# Following a nanobody design against a YcfA family protein

The starting design is a nanobody (VHH) modelled against a YcfA family protein from Cyanophyceae, lying across a surface formed by the target's strands and a neighbouring helix. Every structure and binding outcome here comes from computation, not from experiment.

Target sequence: MIPITSVFYSVVLVQNLVHQPFSTEVSQSILYIFNIVKKDKLIELLKNSPNNVKFSDIRKLLELEGFALDRITGSHHIFKKDETILVIPVHNNRVKSVYIKRVLELIEGEQS

Starting binder sequence: EVQLVESGGGLVQAGGSLRLSCVASGITVRTSILAWYRQPPGNERDWVATIEGTFIDYADSVKGRFTVSRDNAKNTLYLQMNSLEPEDTATYYCWDIRNNIWGQGTLVTVSS

In silico complex, binder last:
Amino acid sequence: MIPITSVFYSVVLVQNLVHQPFSTEVSQSILYIFNIVKKDKLIELLKNSPNNVKFSDIRKLLELEGFALDRITGSHHIFKKDETILVIPVHNNRVKSVYIKRVLELIEGEQS
Amino acid sequence: EVQLVESGGGLVQAGGSLRLSCVASGITVRTSILAWYRQPPGNERDWVATIEGTFIDYADSVKGRFTVSRDNAKNTLYLQMNSLEPEDTATYYCWDIRNNIWGQGTLVTVSS
Repeated sequence: MIPITSVFYSVVLVQNLVHQPFSTEVSQSILYIFNIVKKDKLIELLKNSPNNVKFSDIRKLLELEGFALDRITGSHHIFKKDETILVIPVHNNRVKSVYIKRVLELIEGEQS
Repeated sequence: EVQLVESGGGLVQAGGSLRLSCVASGITVRTSILAWYRQPPGNERDWVATIEGTFIDYADSVKGRFTVSRDNAKNTLYLQMNSLEPEDTATYYCWDIRNNIWGQGTLVTVSS
């Protein structure tokens, strides 16, 4: 007798996707689109005005990209996403433009 | 088992030069995010410089006087210190940011 667990599991997964609560799937799609718009606006803002950037703005972009603040050592705020780390020095709640440019380069490379 | 061993410290007169070495094992210096920090006597550690790939950043107090470099064949990070001032007196540490590993430090004393 041939085990059909793989086929049955695939059918069950498709049925679960179709029968998932409508509000959950729609909410995730809306959040996805909303986050894309927020991210694109932040990227445009930072590209046009990379000097004297608030840490909160670059943190928002990093969080939208899936980075989490891992630790702080002195002024160095260390963000992680999987095996990637980013080191962001913060002074008086501000980040130097060279680090803003490095973040933007990383994000552009990951989207390719 | 990441290990960092600093050397090259010593006594030097103001205006003089020293080159510090940080020999690494358990990581590859070429691809690591590494930093130099220093701890003046009785004070907290101060950031000196950070290197990641071709990116190098320096503290304002050492720009133009200190240079970070690598010898990938020897798996060694260097700090060339020129135009030394008494305020540069400190124990100098090498730091592997990803693994949060510090060396034991090497003492630099700059006399007037």

Residues are numbered sequentially along each chain, not by an antibody scheme.

The binder's three variable loops, CDR1 to CDR3, divide the site between them. CDR2 faces the target's helical residues V98, Y99 and R102, along with loop residue K96. CDR1 and CDR3 cover the hydrophobic strand residues I78, I85 and V87, and CDR3 also reaches the target's R71 and E83. From the binder's framework, W47 rests on target H76 and W102 on target T73.

Each variant is built from, and compared with, the best design so far, called the parent sequence.

## F55Q and R98W

Binder F55, in CDR2, lies against target V98, Y99 and R102. Binder R98, in CDR3, touches target I85 and hydrogen-bonds to the backbone of E83. They become glutamine and tryptophan, respectively. The predicted affinity shows a steep decline from the parent sequence.

The variant has no reliable placement on the target, so its new contacts are unknown. Glutamine may cover the helix poorly, or tryptophan may be too bulky beside the strand, but the effects cannot be separated. Neither replacement is kept.

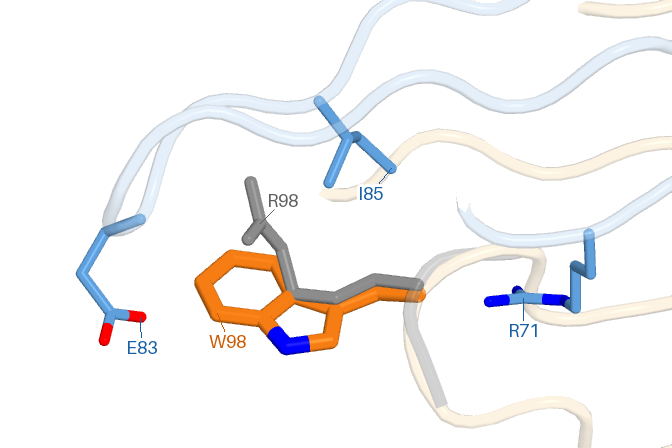
Binder R98W overlaid on the parent's pose, with the old side chain in gray, the new one in orange and target R71, E83 and I85 in blue. In every panel, a dashed line is a polar contact in that particular model; the text goes by what most predictions agree on, which may be fewer bonds.

## I33V and F55D

Binder I33, in CDR1, sits on target I85 and V87. It is shortened to valine, while F55, on the target helix, becomes aspartate. It seems from the prediction that this variant binds far less strongly than the parent sequence, which stays in place.

No dependable binding arrangement emerges. Burying a charge against target V98 would plausibly be costly, although the smaller valine may also give up useful packing.

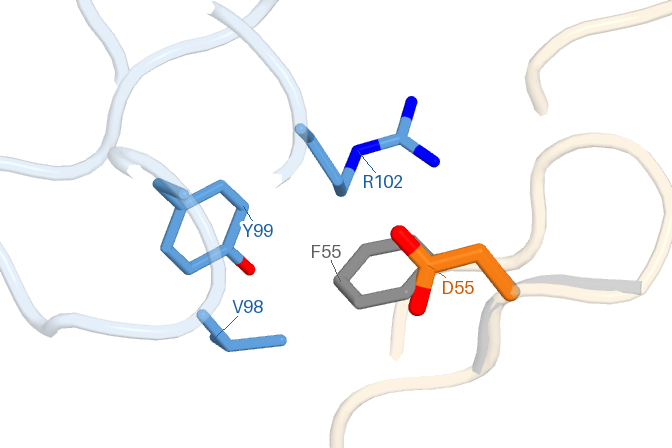
Binder F55D overlaid on the parent's pose, beside target V98, Y99 and R102.

## E52M, D57M, W95L and R98Y

Binder E52 and D57 form salt bridges with target R102 and K96, respectively, and both become methionine. W95, which lies on target T73 and I78, becomes leucine, and R98, beside target E83 and I85, becomes tyrosine. For this binder, the combination is predicted to hinder binding severely.

The modelled complex is too uncertain to interpret. Methionine cannot form either salt bridge and leucine offers less surface than tryptophan, so several losses may add up. The set is dropped.

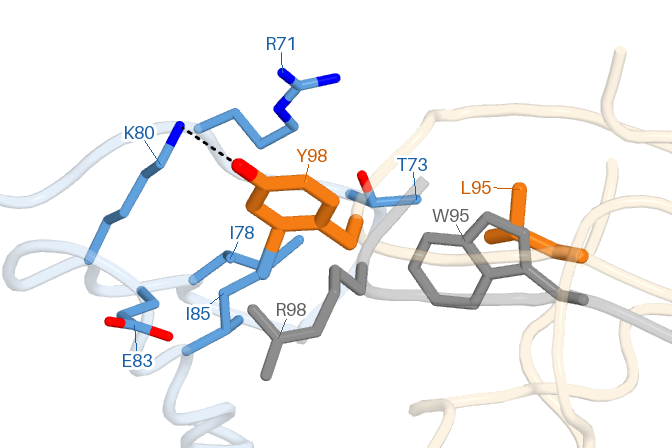
Binder R98Y and W95L, with target R71, T73, I78, K80, E83 and I85.

## I33T and R98Y

Binder I33 and R98 both touch target I85, and here they become threonine and tyrosine. Basically, the pair pushes predicted binding sharply downward.

Where the variant would sit is unclear. Threonine brings a hydroxyl to a hydrophobic patch, and tyrosine removes a positive charge near target E83. Either could be responsible, and neither is carried forward.

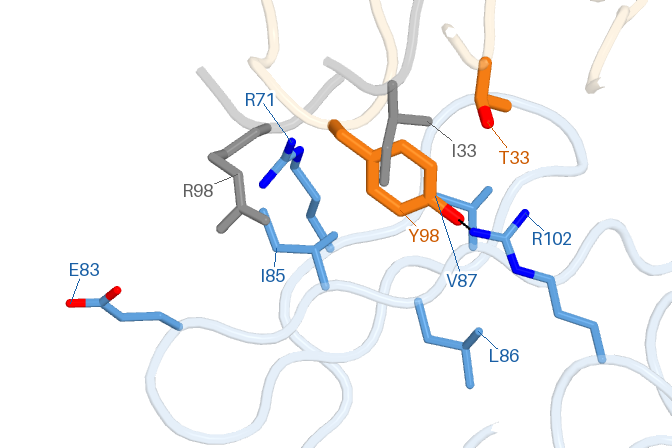
Binder R98Y and I33T among target R71, E83, I85, L86, V87 and R102.

## I33W

The binder is altered by I33W alone, which replaces the isoleucine on target I85 and V87 with a much larger aromatic side chain. Its modelled grip on the target is thereby loosened.

There is no trustworthy pose to inspect. One possibility is that the indole ring is hard to accommodate with the rest of the binder as it stands. The starting design remains the parent sequence.

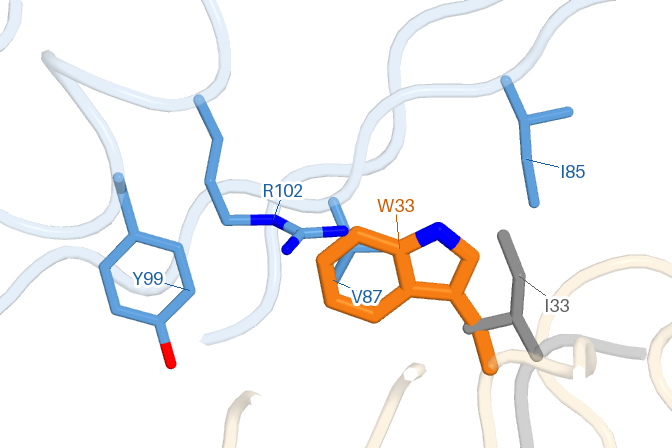
Binder I33W near target I85, V87, Y99 and R102.

## T54E, R98Y, N99K and N100D

Binder T54 and N99, which have no lasting contact with the target, become glutamate and lysine. R98, by target E83 and I85, becomes tyrosine, and N100, resting on target R71, becomes aspartate. The computed affinity marks a decline from the parent sequence, and the variant is set aside.

Its contacts cannot be assigned with confidence. Every variant containing R98Y has fallen behind, which suggests that a ring suits this position poorly, but other replacements have always accompanied it.

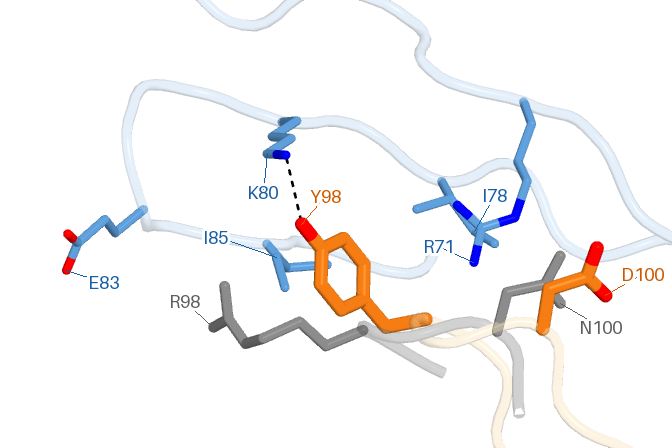
Binder R98Y and N100D, with target R71, I78, K80, E83 and I85.

## N100D

Binder N100, against target R71, now becomes aspartate on its own, gaining a negative charge with little change in shape. It seems that the N100D variant binds, as modelled, about as strongly as the parent sequence.

D100 still touches target R71 and adds a salt bridge to it, while binder I33 loses contact with target V87. These changes may cancel, or the bridge may be worth little, since pairing charges means stripping some water from each. The parent sequence is unchanged.

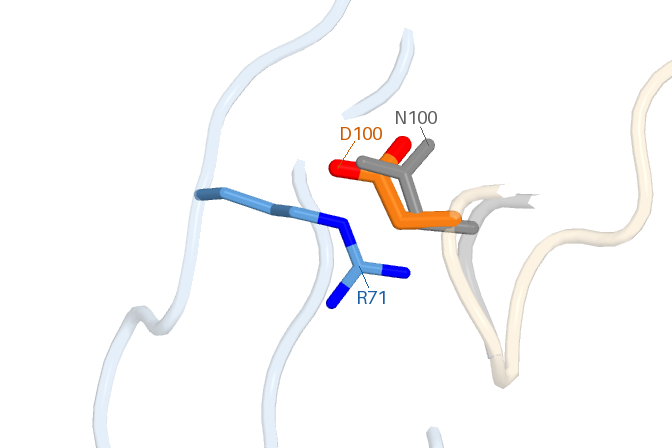
Binder N100D next to target R71.

## I33W, R98K, N99Y and N100D

Binder I33, on target I85 and V87, becomes tryptophan, and R98, by target E83 and I85, becomes lysine. N99, with no regular partner, becomes tyrosine, and N100, on target R71, becomes aspartate. For this binder, the combination is predicted to help binding.

W33 covers target I85 and V87 and hydrogen-bonds to the I85 backbone. K98 keeps the arginine's contacts, adding a salt bridge with target E83 and a backbone hydrogen bond with R71. D100 pairs with target R71, which the binder's new Y99 only grazes. Elsewhere, binder F55 loses contact with target R102.

I33W alone is unfavorable and N100D alone is neutral, so the gain probably involves R98K, N99Y or cooperation among the replacements. A side chain's value can depend on its neighbours. All four enter the new parent sequence.

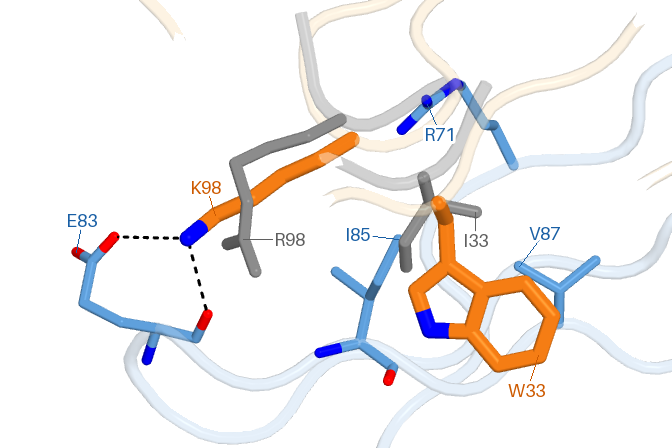
Binder R98K and I33W, with target R71, E83, I85 and V87.

## D57Y

Binder D57 makes a salt bridge with target K96, and both touches and hydrogen-bonds to target Y99. Here it becomes tyrosine. Basically, D57Y pushes expected binding far downward.

The variant finds no convincing position on the target. Because this is a single replacement, the loss belongs to position 57. A large neutral ring probably cannot stand in for a compact carboxylate that serves both a lysine and a tyrosine. D57 stays.

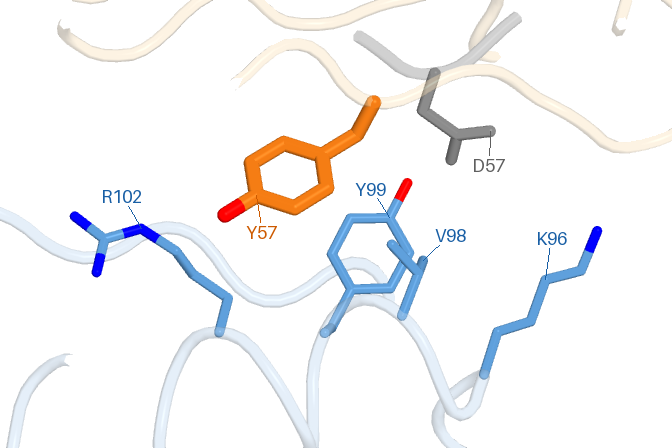
Binder D57Y beside target K96, V98, Y99 and R102.

## E52D

The binder is altered by E52D, which keeps the charge that pairs with target R102 but shortens the side chain by one methylene group. Its predicted grip is thereby greatly loosened.

No reliable complex shows why. Aspartate may hold its charge where it cannot pair well, and evidently preserving the charge is not enough. The parent sequence retains E52.

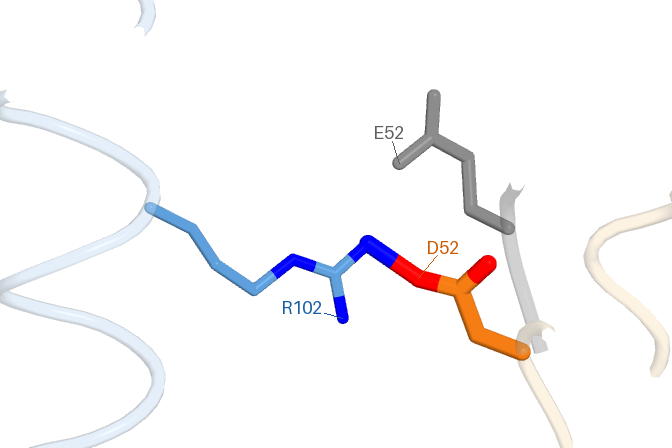
Binder E52D and target R102.

## F55L, D57K, Y58K and Y99T

Binder F55, on target V98 and Y99, becomes leucine. D57, paired with target K96, and Y58, which just brushes it, both become lysine. The binder's Y99, in glancing contact with target R71, becomes threonine. The predicted affinity registers a large decline from the parent sequence.

The new contacts are unresolved. Placing lysines near target K96 would likely turn attraction into repulsion, though the other replacements may contribute. None is retained.

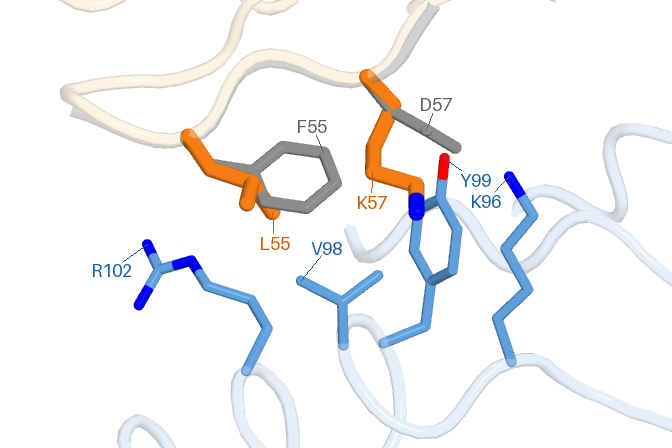
Binder D57K and F55L overlaid on the parent's pose, with target K96, V98, Y99 and R102.

## F55M

Binder F55, lying on target V98 and Y99, is replaced by methionine. It seems that the F55M variant binds the target more strongly than the parent sequence, according to the prediction.

M55 touches the same target residues, and the additions appear elsewhere: binder W33 now reaches target Y99, and D57 settles against target K96 and V98. A flexible hydrophobic chain may let the surrounding interface close more snugly than a rigid ring does. F55M joins the parent sequence.

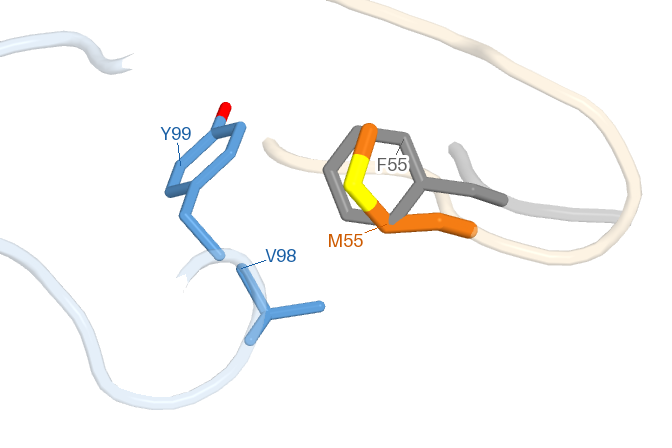
Binder F55M with target V98 and Y99.

## W95T and D100E

Binder W95, now resting on target T73 and H76, becomes threonine. D100, salt-bridged to target R71, lengthens to glutamate. For this binder, the pair is expected to hinder binding badly.

The variant cannot be placed with any assurance. Losing tryptophan's broad face could leave a gap over the strands, and the longer acid could meet target R71 at an awkward angle. Both replacements are discarded.

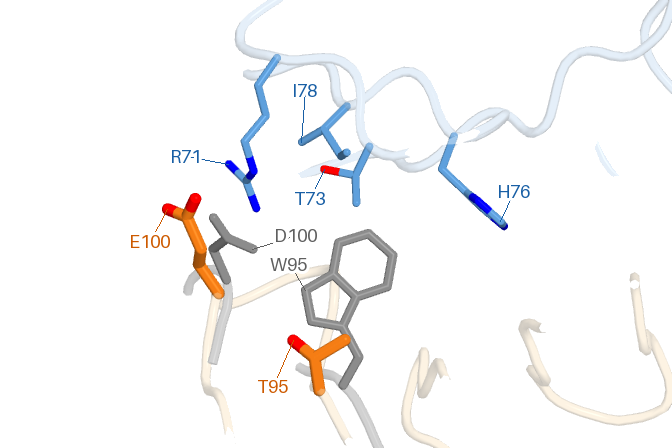
Binder D100E and W95T near target R71, T73, H76 and I78.

## Y99L and D100E

Binder Y99, which only skims target R71, becomes leucine, and D100, paired with that arginine, becomes glutamate. Basically, these replacements push computed binding steeply downward, and they are left behind.

No credible pose results, and the old contacts do not readily explain so large a loss. The shape of CDR3 may be sensitive to either change.

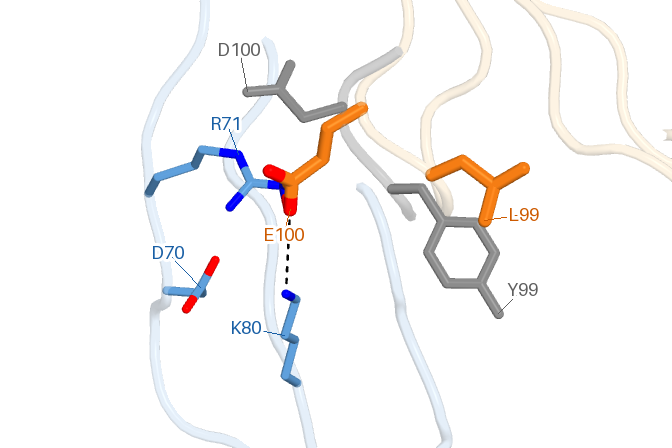
Binder D100E and Y99L, with target D70, R71 and K80.

## T50S, I97L, Y99M and D100E

In the parent sequence, binder T50 hydrogen-bonds to target H76. I97 nestles among target I78, I85 and V87 and makes a backbone hydrogen bond with R71, the residue that binder Y99 brushes and D100 pairs with. The binder is altered by T50S, I97L, Y99M and D100E. Its modelled grip is thereby much weakened, so the parent sequence stands.

The binding geometry is again uncertain. Leucine branches differently from isoleucine and may fit the strand patch less well. D100E is common to this and the two preceding variants, which makes it a suspect, but none isolates it.

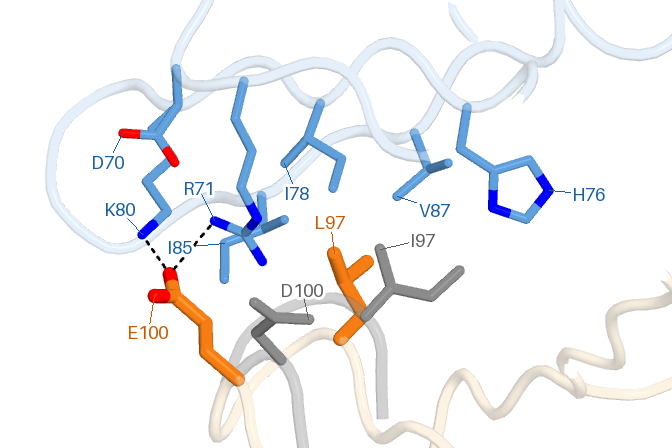
Binder I97L and D100E among target residues including R71, H76, I78, I85 and V87.

## E52N and Y58W

Binder E52, salt-bridged to target R102, becomes asparagine. Y58, which now makes a backbone hydrogen bond with target K96, becomes tryptophan. The predicted affinity shows a large improvement over the parent sequence.

N52 holds target R102 through hydrogen bonds, including a backbone one, while W58 makes only faint contact with K96. Packing also spreads, with binder T50 meeting target Y99, M55 reaching target R102 and K98 leaning on target E83.

Asparagine is about the size of the aspartate that fares poorly here, so shortness alone is unlikely to explain that earlier loss. A neutral amide may be easier to bury beside the helix. However, Y58W arrives at the same time and the parent sequence has since gained M55, so the credit cannot go to E52N alone. Both replacements are kept.

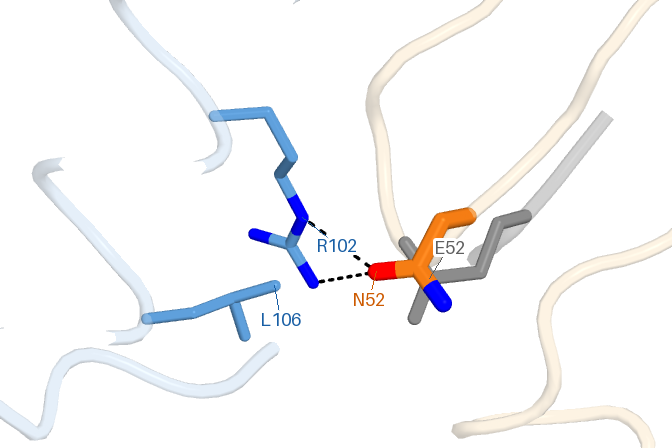
Binder E52N beside target R102 and L106.

## The resulting design

This last variant is the best overall. It carries I33W, E52N, F55M, Y58W, R98K, N99Y and N100D, and is predicted to bind far more strongly than the starting design, with a confidently modelled interface.

Final binder sequence: EVQLVESGGGLVQAGGSLRLSCVASGITVRTSWLAWYRQPPGNERDWVATINGTMIDWADSVKGRFTVSRDNAKNTLYLQMNSLEPEDTATYYCWDIKYDIWGQGTLVTVSS

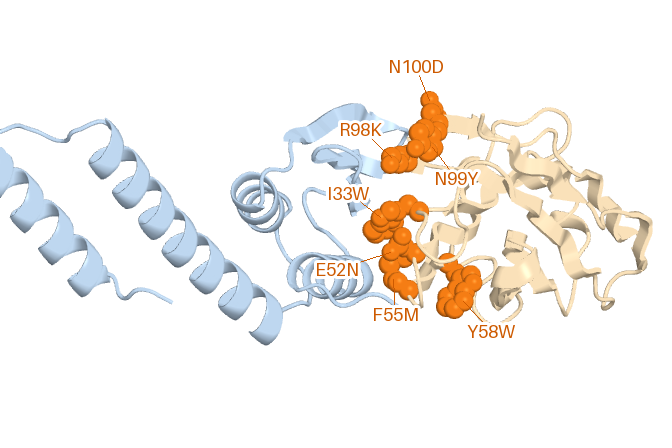
The whole final complex, with the target in pale blue, the binder in pale orange and side chains that differ from the start as orange spheres.

## What this target wants from a binder

Over the strands, the predictions favor broad hydrophobic cover. Binder I97 sits on target I78, I85 and V87, while W47, T50 and W95 gather around target H76. Binder W33 spans from target I85, L86 and V87 to Y99, R102 and L106 on the helix, although it is favored only in company with other replacements.

Along the helix, they favor a flexible hydrophobic methionine at binder position 55 and an aspartate at 57 to engage target K96 and Y99. At binder position 52, a hydrogen-bonding asparagine, introduced together with W58, suits target R102.

At the charged edge, the favored design places binder K98 against target E83. It also keeps D100, although that residue is neutral alone and is not among the final design's steady contacts.

The predictions argue most directly against D57Y and E52D. With less certainty, because the evidence comes from combinations, they also disfavor polar residues at binder position 55, lysines facing target K96, smaller side chains at 95, aromatic rings at 98 and glutamate at 100.